Nanobody variants against the DOMON domain of CBG21755

The binder covers a patch of beta strands and neighbouring loops on the DOMON domain of CBG21755, a Caenorhabditis briggsae protein. This surface mixes valines, isoleucines and a tryptophan with small polar residues and scattered charges.

Target sequence: EVASMSWMVKGDVLQINFEHKNLTENRWASIAFGNGPGMTNLESIIFSRDDNNVITTNTGFTPKKKKVVVDDVSYVTVRNVQLKGDLLRITVTRPLGPAGPRDFSLDQCVNWIVVPGG

Starting binder, a nanobody (VHH): QVQLQESGGGLVQPGSSLRLSCAASGFPLPPYNIHWVRQAPGKGPEWVSIIYGPVAVTNYATSVKGRFSISRDNPSKTLYLQMNSLRPEDSAVYYCARFKLDFGGDRAKRTIAYRGQGTQVTVSS

The two are predicted to dock like this:
Amino acid sequence: EVASMSWMVKGDVLQINFEHKNLTENRWASIAFGNGPGMTNLESIIFSRDDNNVITTNTGFTPKKKKVVVDDVSYVTVRNVQLKGDLLRITVTRPLGPAGPRDFSLDQCVNWIVVPGG
Amino acid sequence: QVQLQESGGGLVQPGSSLRLSCAASGFPLPPYNIHWVRQAPGKGPEWVSIIYGPVAVTNYATSVKGRFSISRDNPSKTLYLQMNSLRPEDSAVYYCARFKLDFGGDRAKRTIAYRGQGTQVTVSS
Repeated sequence: EVASMSWMVKGDVLQINFEHKNLTENRWASIAFGNGPGMTNLESIIFSRDDNNVITTNTGFTPKKKKVVVDDVSYVTVRNVQLKGDLLRITVTRPLGPAGPRDFSLDQCVNWIVVPGG
Repeated sequence: QVQLQESGGGLVQPGSSLRLSCAASGFPLPPYNIHWVRQAPGKGPEWVSIIYGPVAVTNYATSVKGRFSISRDNPSKTLYLQMNSLRPEDSAVYYCARFKLDFGGDRAKRTIAYRGQGTQVTVSS
């Protein structure tokens, strides 16, 4: 597996730990969540690496694979970032309940996938 | 109108310290990541540091790590860059900046969306 995710809930906060073994310069990867059939219109947390090895996160949604609509302001909080070579380990938090412009909630069971991007 | 305004630059001797300030207005500062970049005459821009919002996770270019410290004060909407042990090669115009992310297929391009006019730092013996 090139990428993996784990999570824990503490109170009304969801902590997400994401690992990607091969996030090269100017590439991105994401975690995409969906509640509907066929895993379309997925709510996304996007991790990107620039050519200065800066890692940033964005939130958005993915109406179909590899087309990402990025929110103007992210509703996730970076807690820790570690990049060793191409190995990314990053911890973010978000509210467990509704957050962001789509009021997306993770306080119930949802399907999720890792999108290895580019 | 998003605005960033840098100040605090000056002429100093090698080994000195300076603290740069960046006043942010026209947007709610806490959720945004803010960067410092610098540009020396005749050279392209060089990334210096990031502070993530809303908490103070930071990272630095190798050339300044251990000497520079980025911080933010969300109530006053101000960013700081504390520069210690300054060297002649740190001489540049310093900008605080907000970046934007553009996707193109497999790639993500990060470019400066907003910056100020900059503040000049000159380190000369």

Numbering runs sequentially along each chain and follows no antibody scheme. All structures and binding outcomes here are computed predictions, not measurements. Each variant is made from the parent, the best design so far, and compared with it. Changes are always in the binder and carry forward only when a variant becomes the parent.

Tyr32Lys, in CDR1, brings a large loss in predicted binding. The tyrosine hydrogen bonds to target Asp72 and rests against Val73, whereas lysine bonds to the backbone of target Ser74. A positive charge near an aspartate looks attractive, but it apparently cannot replace the ring and hydroxyl.

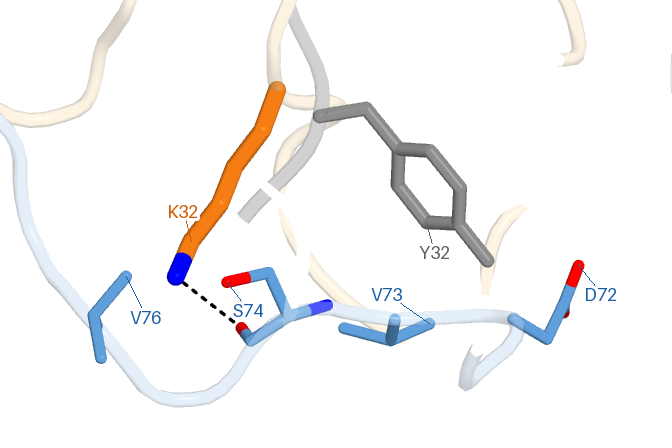
Tyr32Lys, with the old side chain in gray, the new one in orange, and target Asp72, Val73, Ser74 and Val76 in blue. Here and below, any dashes link polar atoms that lie close in one sampled model; some don't hold up in repeat predictions, and the text doesn't count them.

Compared with the parent, the binder carrying Pro31Met shows lower predicted affinity. This CDR1 proline sits against target Val73, which methionine only grazes, and binder Ile50, Tyr52 and Leu101 lose some packing too. The longer side chain may disturb how the binder sits.

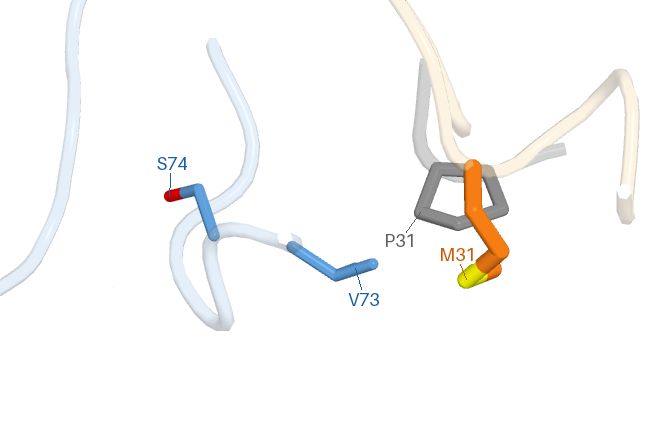
Pro31Met beside target Val73 and Ser74.

The variant with Tyr32His and Val57Asp is predicted to bind far more weakly than the parent. Binder Tyr32 normally engages target Asp72 and Val73, while Val57 in CDR2 lies against target Val78 and Arg79. The variant cannot be placed reliably on the target, so its contacts are unknown and neither change can be singled out.

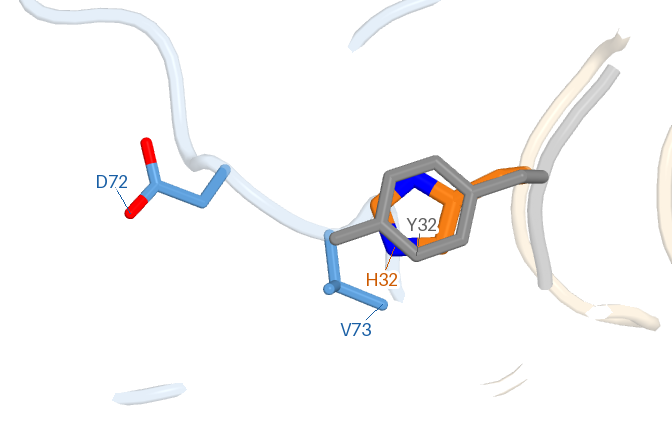
Tyr32His with target Asp72 and Val73.

With Pro31Asp and Pro54Tyr, modelled binding is much worse. In the parent, these CDR1 and CDR2 prolines touch target Val73 and Thr77 respectively. Replacing both frees the backbone while adding charge and bulk, but no dependable complex emerges to show which effect matters.

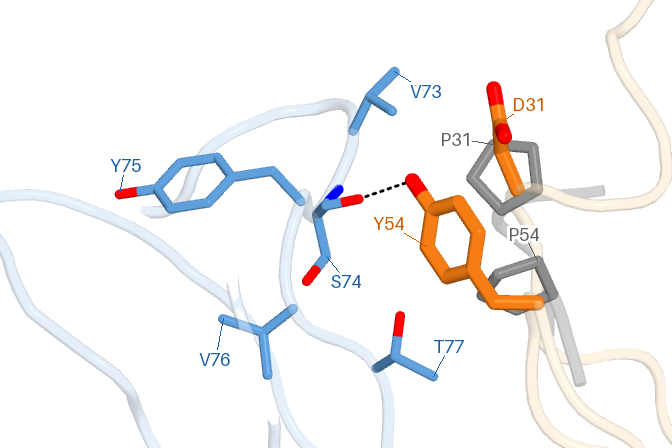
Pro54Tyr and Pro31Asp with the target stretch from Val73 to Thr77.

Arg110Thr, in CDR3, produces tighter predicted binding and becomes the parent. Arginine forms a salt bridge with target Asp50 and hydrogen bonds to Ser48 and Thr56, while threonine simply hydrogen bonds to Asp50. Contacts also disappear elsewhere, so they do not explain the gain. Possibly a short polar residue is easier to accommodate here.

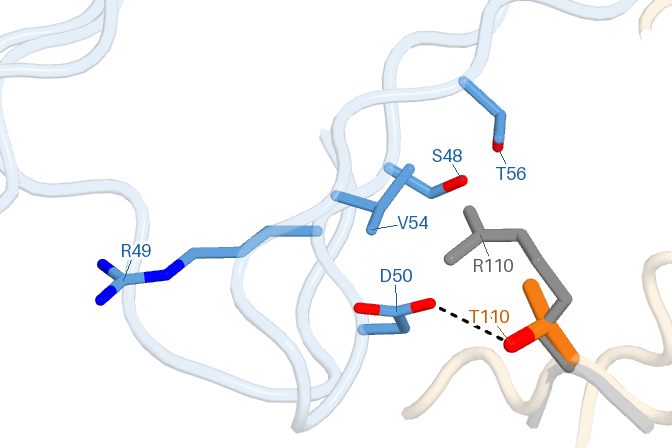
Arg110Thr among target Ser48, Asp50, Val54 and Thr56.

For Pro31Ala with Thr110Leu, the computed result is a large loss of binding. Alanine only skims target Val73. Leucine lies against target Asp50, Val54 and Thr56 but cannot supply threonine's hydrogen bond. Covering a carboxylate with hydrocarbon may be costly, though this pairing does not isolate that effect.

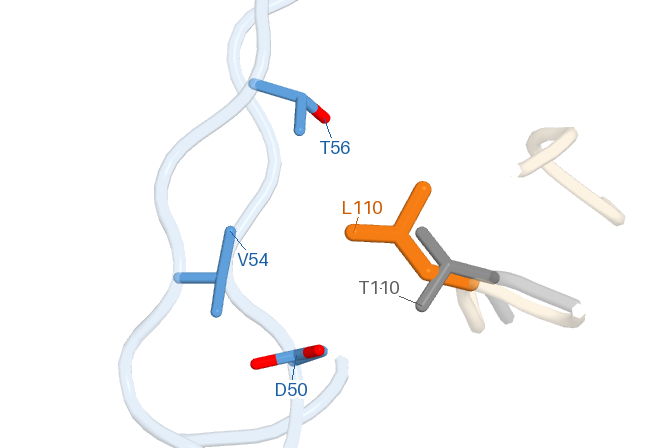
Thr110Leu with target Asp50, Val54 and Thr56.

Relative to the parent, the binder carrying Pro54Arg and Val57Leu gains predicted affinity, and both CDR2 changes carry forward. Arginine keeps proline's contact with target Thr77, adds packing against Tyr75 and hydrogen bonds to the backbone of Ser74 and Val76. Leucine stays on target Val78 but leaves Arg79. Arginine's reach to the backbone carbonyls is a plausible benefit, although either change could contribute.

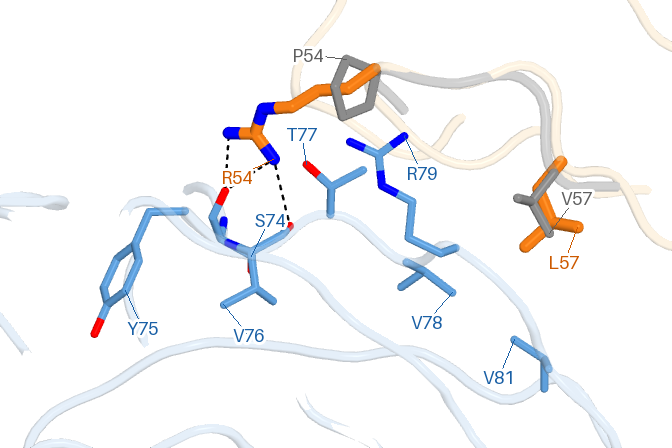
Pro54Arg and Val57Leu along target Ser74 to Arg79 and Val81.

The variant with Thr110Leu and Thr111Ser is expected to bind more weakly than the parent. Leucine again trades the hydrogen bond to target Asp50 for packing against Asp50, Val54 and Thr56. Binder position 111 makes no lasting target contact with either side chain. Suspicion therefore falls on leucine, although serine could affect the shape of CDR3.

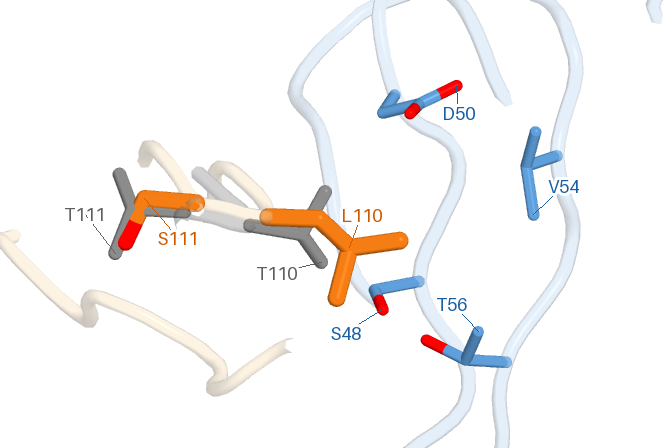
Thr110Leu and Thr111Ser near target Ser48, Asp50, Val54 and Thr56.

With Arg54Asn and Thr110Asn, predicted binding is far worse. Binder Asn54 hydrogen bonds to target Thr77 in place of the Ser74 and Val76 backbone, and binder Asn110 bonds to target Thr56 in place of Asp50. Both still find polar partners, which suggests that the choice of partner matters at one or both positions.

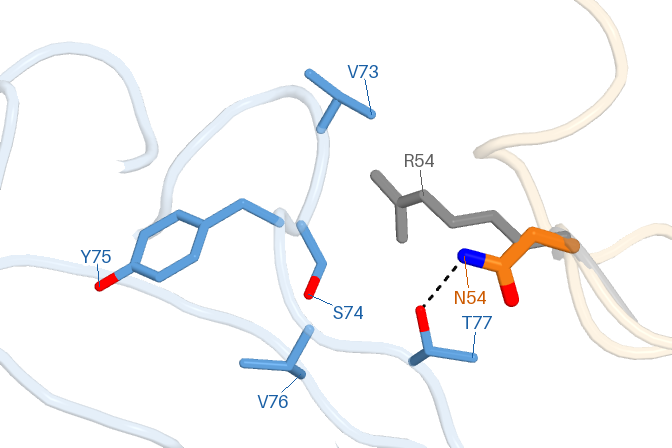
Arg54Asn beside target Val73 to Thr77.

Asn33Leu and Asp106Ile together produce much weaker modelled binding. Position 33 in CDR1 hardly reaches target Thr56 either way. In CDR3, isoleucine keeps the contact with target Gly118 and makes a backbone hydrogen bond to Trp28, but gives up aspartate's salt bridge with target Arg27. Losing that charge pair may contribute, as may binder Leu57 leaving target Val78.

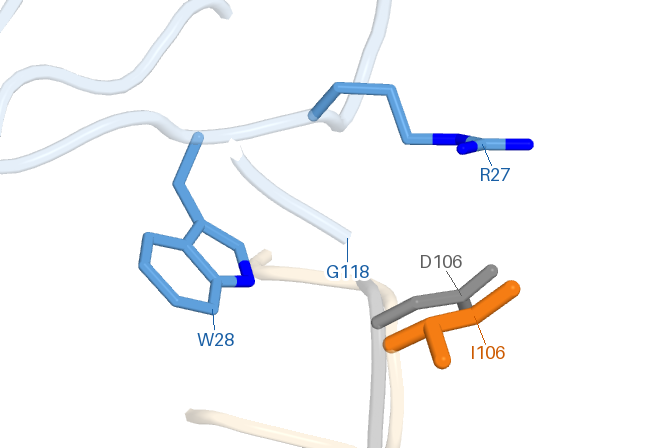
Asp106Ile with target Arg27, Trp28 and Gly118.

Arg54Ser on its own brings a large loss in predicted binding. Serine loses the backbone bonds to target Ser74 and Val76 and the packing against Tyr75, and only brushes Thr77. Binder Val55 and Leu57 also slip off their partners. This single change supports the idea that arginine's length and hydrogen bond donors anchor CDR2.

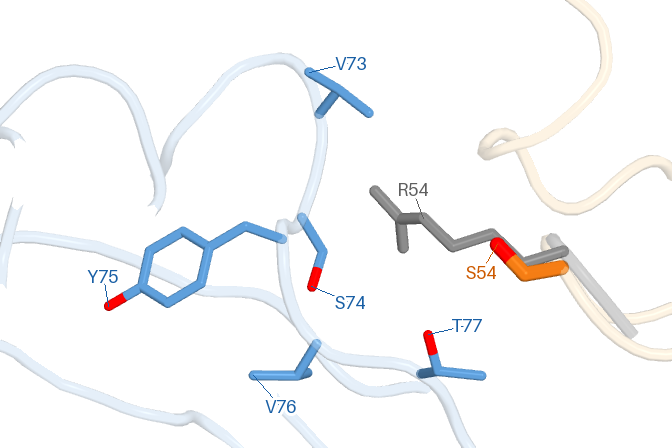
Arg54Ser beside target Val73 to Thr77.

Against the parent, the binder carrying Arg107Gln shows a drop in computed affinity. This CDR3 arginine lies close to target Arg27, so removing its charge might seem helpful. Glutamine, however, makes only glancing contact with target Asn26, Arg27, Trp28 and Gly118, and CDR2 loses contacts with target Val76, Thr77 and Val78. The local chemistry does not explain the result.

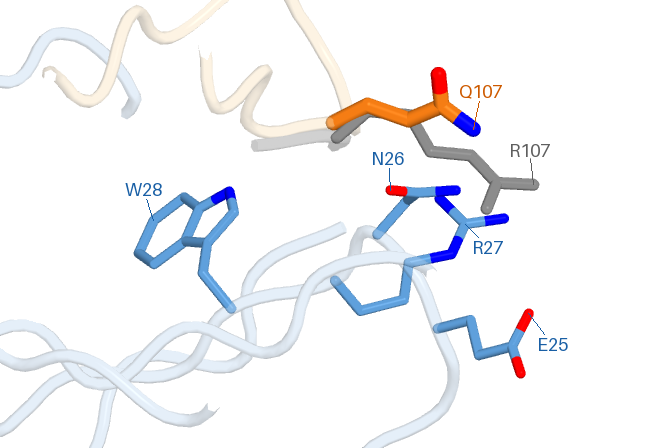
Arg107Gln near target Glu25, Asn26, Arg27 and Trp28.

The variant with Tyr32Phe and Val55Asn is predicted to bind far more weakly than the parent. Phenylalanine stays against target Val73 but lacks the hydroxyl that bonds to Asp72. In CDR2, asparagine keeps valine's contact with target Thr77 and adds a bond to the Val78 backbone. The missing hydroxyl would fit the Tyr32Lys result, but asparagine may share responsibility.

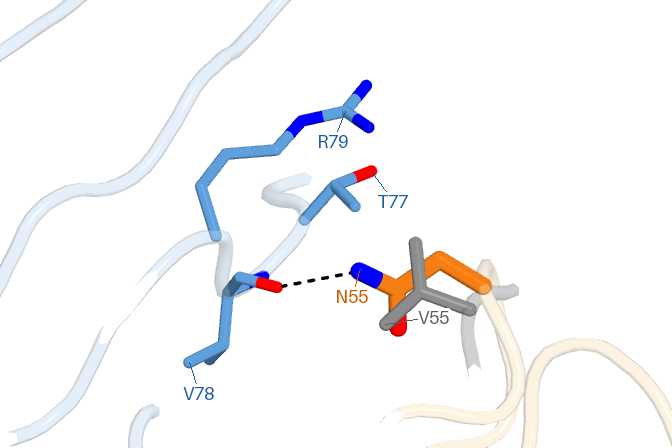
Val55Asn with target Thr77, Val78 and Arg79.

With Leu57Asp and Ala108Leu, expected binding is much worse. In the parent, Leu57 covers target Val78, and Ala108 in CDR3 tucks against target Trp28 while pairing backbone to backbone with Asn26. The variant has no trustworthy placement. A charge beside valine or crowding beside tryptophan could each be the cause.

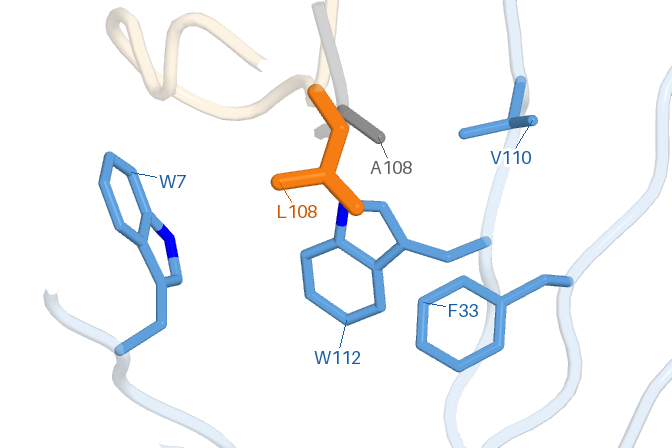
Ala108Leu, with the old binder laid onto the new pose and target Trp7, Phe33, Val110 and Trp112 drawn.

Val55Tyr produces weaker predicted binding. Valine sits on target Thr77, whereas the larger tyrosine lies against Arg79. Binder Arg54 also loses its bond to target Val76, and binder Leu57 leaves target Val78. The ring seems to find its contact at the expense of its CDR2 neighbours.

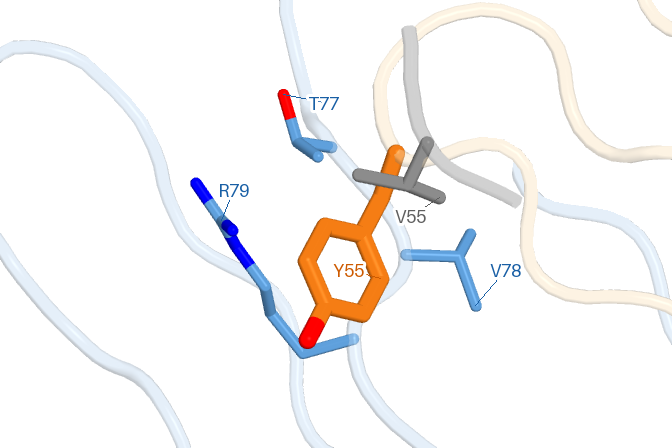
Val55Tyr with target Thr77, Val78 and Arg79.

For Pro31Asp with Asn33Asp, computed binding is about the same, and the parent stays. Binder Asp31 has only faint contact with target Val73 and Ser74, and position 33 remains at the fringe of target Thr56. Proline's packing against Val73 thus appears dispensable in this setting.

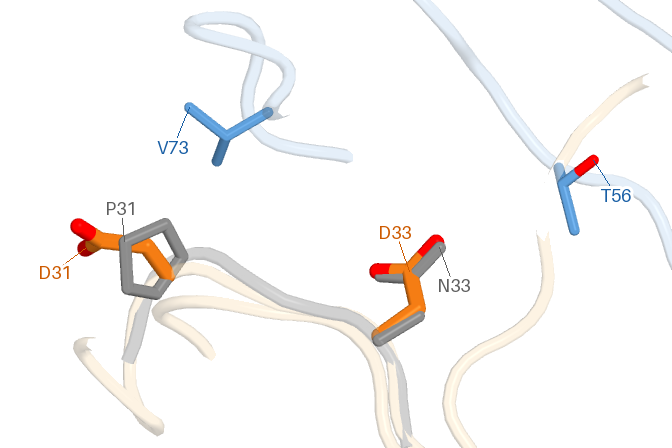
Pro31Asp and Asn33Asp with target Thr56 and Val73.

Compared with the parent, the binder carrying Pro31Ala and Phe103Leu shows higher predicted affinity and becomes the new parent. Alanine only grazes target Val73 and Ser74. In CDR3, leucine meets the same hydrophobic cluster as phenylalanine, target Trp28, Ile46, Val68 and Val70, and binder Gly105 regains a backbone hydrogen bond to Trp28. Leucine may let the loop settle better, but its effect is not separated from alanine's.

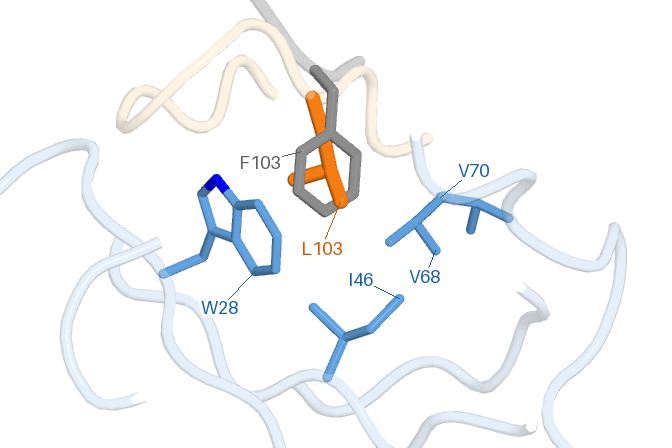
Phe103Leu among target Trp28, Ile46, Val68 and Val70.

The variant with Asn33Asp alone is predicted to bind about as strongly as the parent and is not kept. Asparagine scarcely meets target Thr56, and aspartate is similarly peripheral to Thr56 and Thr57. A swap of similar size probably matters little with so slight a contact.

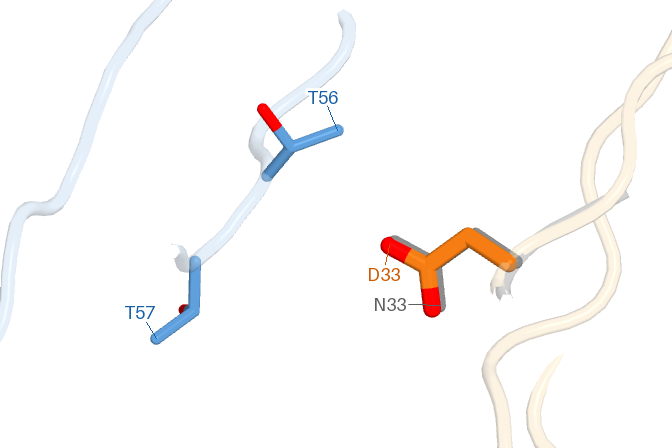
Asn33Asp near target Thr56 and Thr57.

With Leu57Asn and Leu103Ile, modelled binding is worse. Asparagine exchanges packing against target Val78 for hydrogen bonds to the backbone of Val78 and Arg79. Isoleucine touches the same target cluster as leucine. Lost hydrophobic contact at binder position 57 or different branching at 103 could account for the decline.

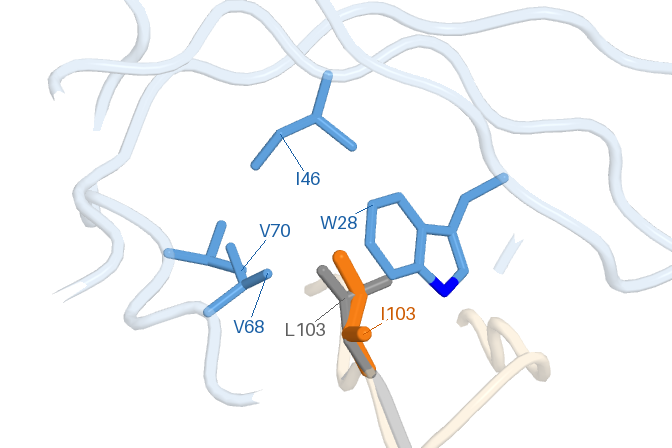
Leu103Ile among target Trp28, Ile46, Val68 and Val70.

The best design of the series carries Pro31Ala, Pro54Arg, Val57Leu, Phe103Leu and Arg110Thr. Its predicted binding is far better than that of the start, and its interface is modelled with confidence.

Final sequence: QVQLQESGGGLVQPGSSLRLSCAASGFPLPAYNIHWVRQAPGKGPEWVSIIYGRVALTNYATSVKGRFSISRDNPSKTLYLQMNSLRPEDSAVYYCARFKLDLGGDRAKTTIAYRGQGTQVTVSS

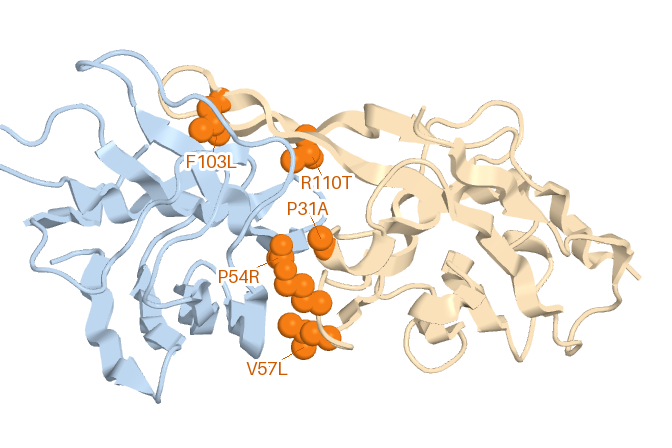
The whole final complex, with the target in pale blue, the binder in pale orange and the side chains that differ from the start as orange spheres.

The predictions favor a binder that holds the target loop from Asp72 to Val76 with both packing and hydrogen bonds. That means tyrosine at binder position 32 and arginine at 54, joined in the final complex by a salt bridge from binder Arg98 to target Asp72. Beside them, moderately sized aliphatic residues, valine at 55 and leucine at 57, suit target Thr77 and Val78. Binder Trp47 and Ile50 cover target Val54, and binder Tyr52 bonds to the backbone of target Ile55, though no variant tests these positions.

In CDR3, the favored design has leucine at 103 for the hydrophobic cluster around target Trp28, and a short hydrogen bond donor, threonine, at 110 for target Asp50. It keeps Asp106 opposite target Arg27, a small Ala108, and Arg107 despite the nearby like charge.

Single changes argue against methionine at binder position 31, lysine at 32, serine at 54, tyrosine at 55 and glutamine at 107. Paired changes argue, less directly, against polar residues at 57 and leucine or asparagine at 110. Positions 31 and 33 appear to tolerate some small replacements. An added hydrogen bond is not enough by itself, since several variants gain one and are still predicted to bind less well.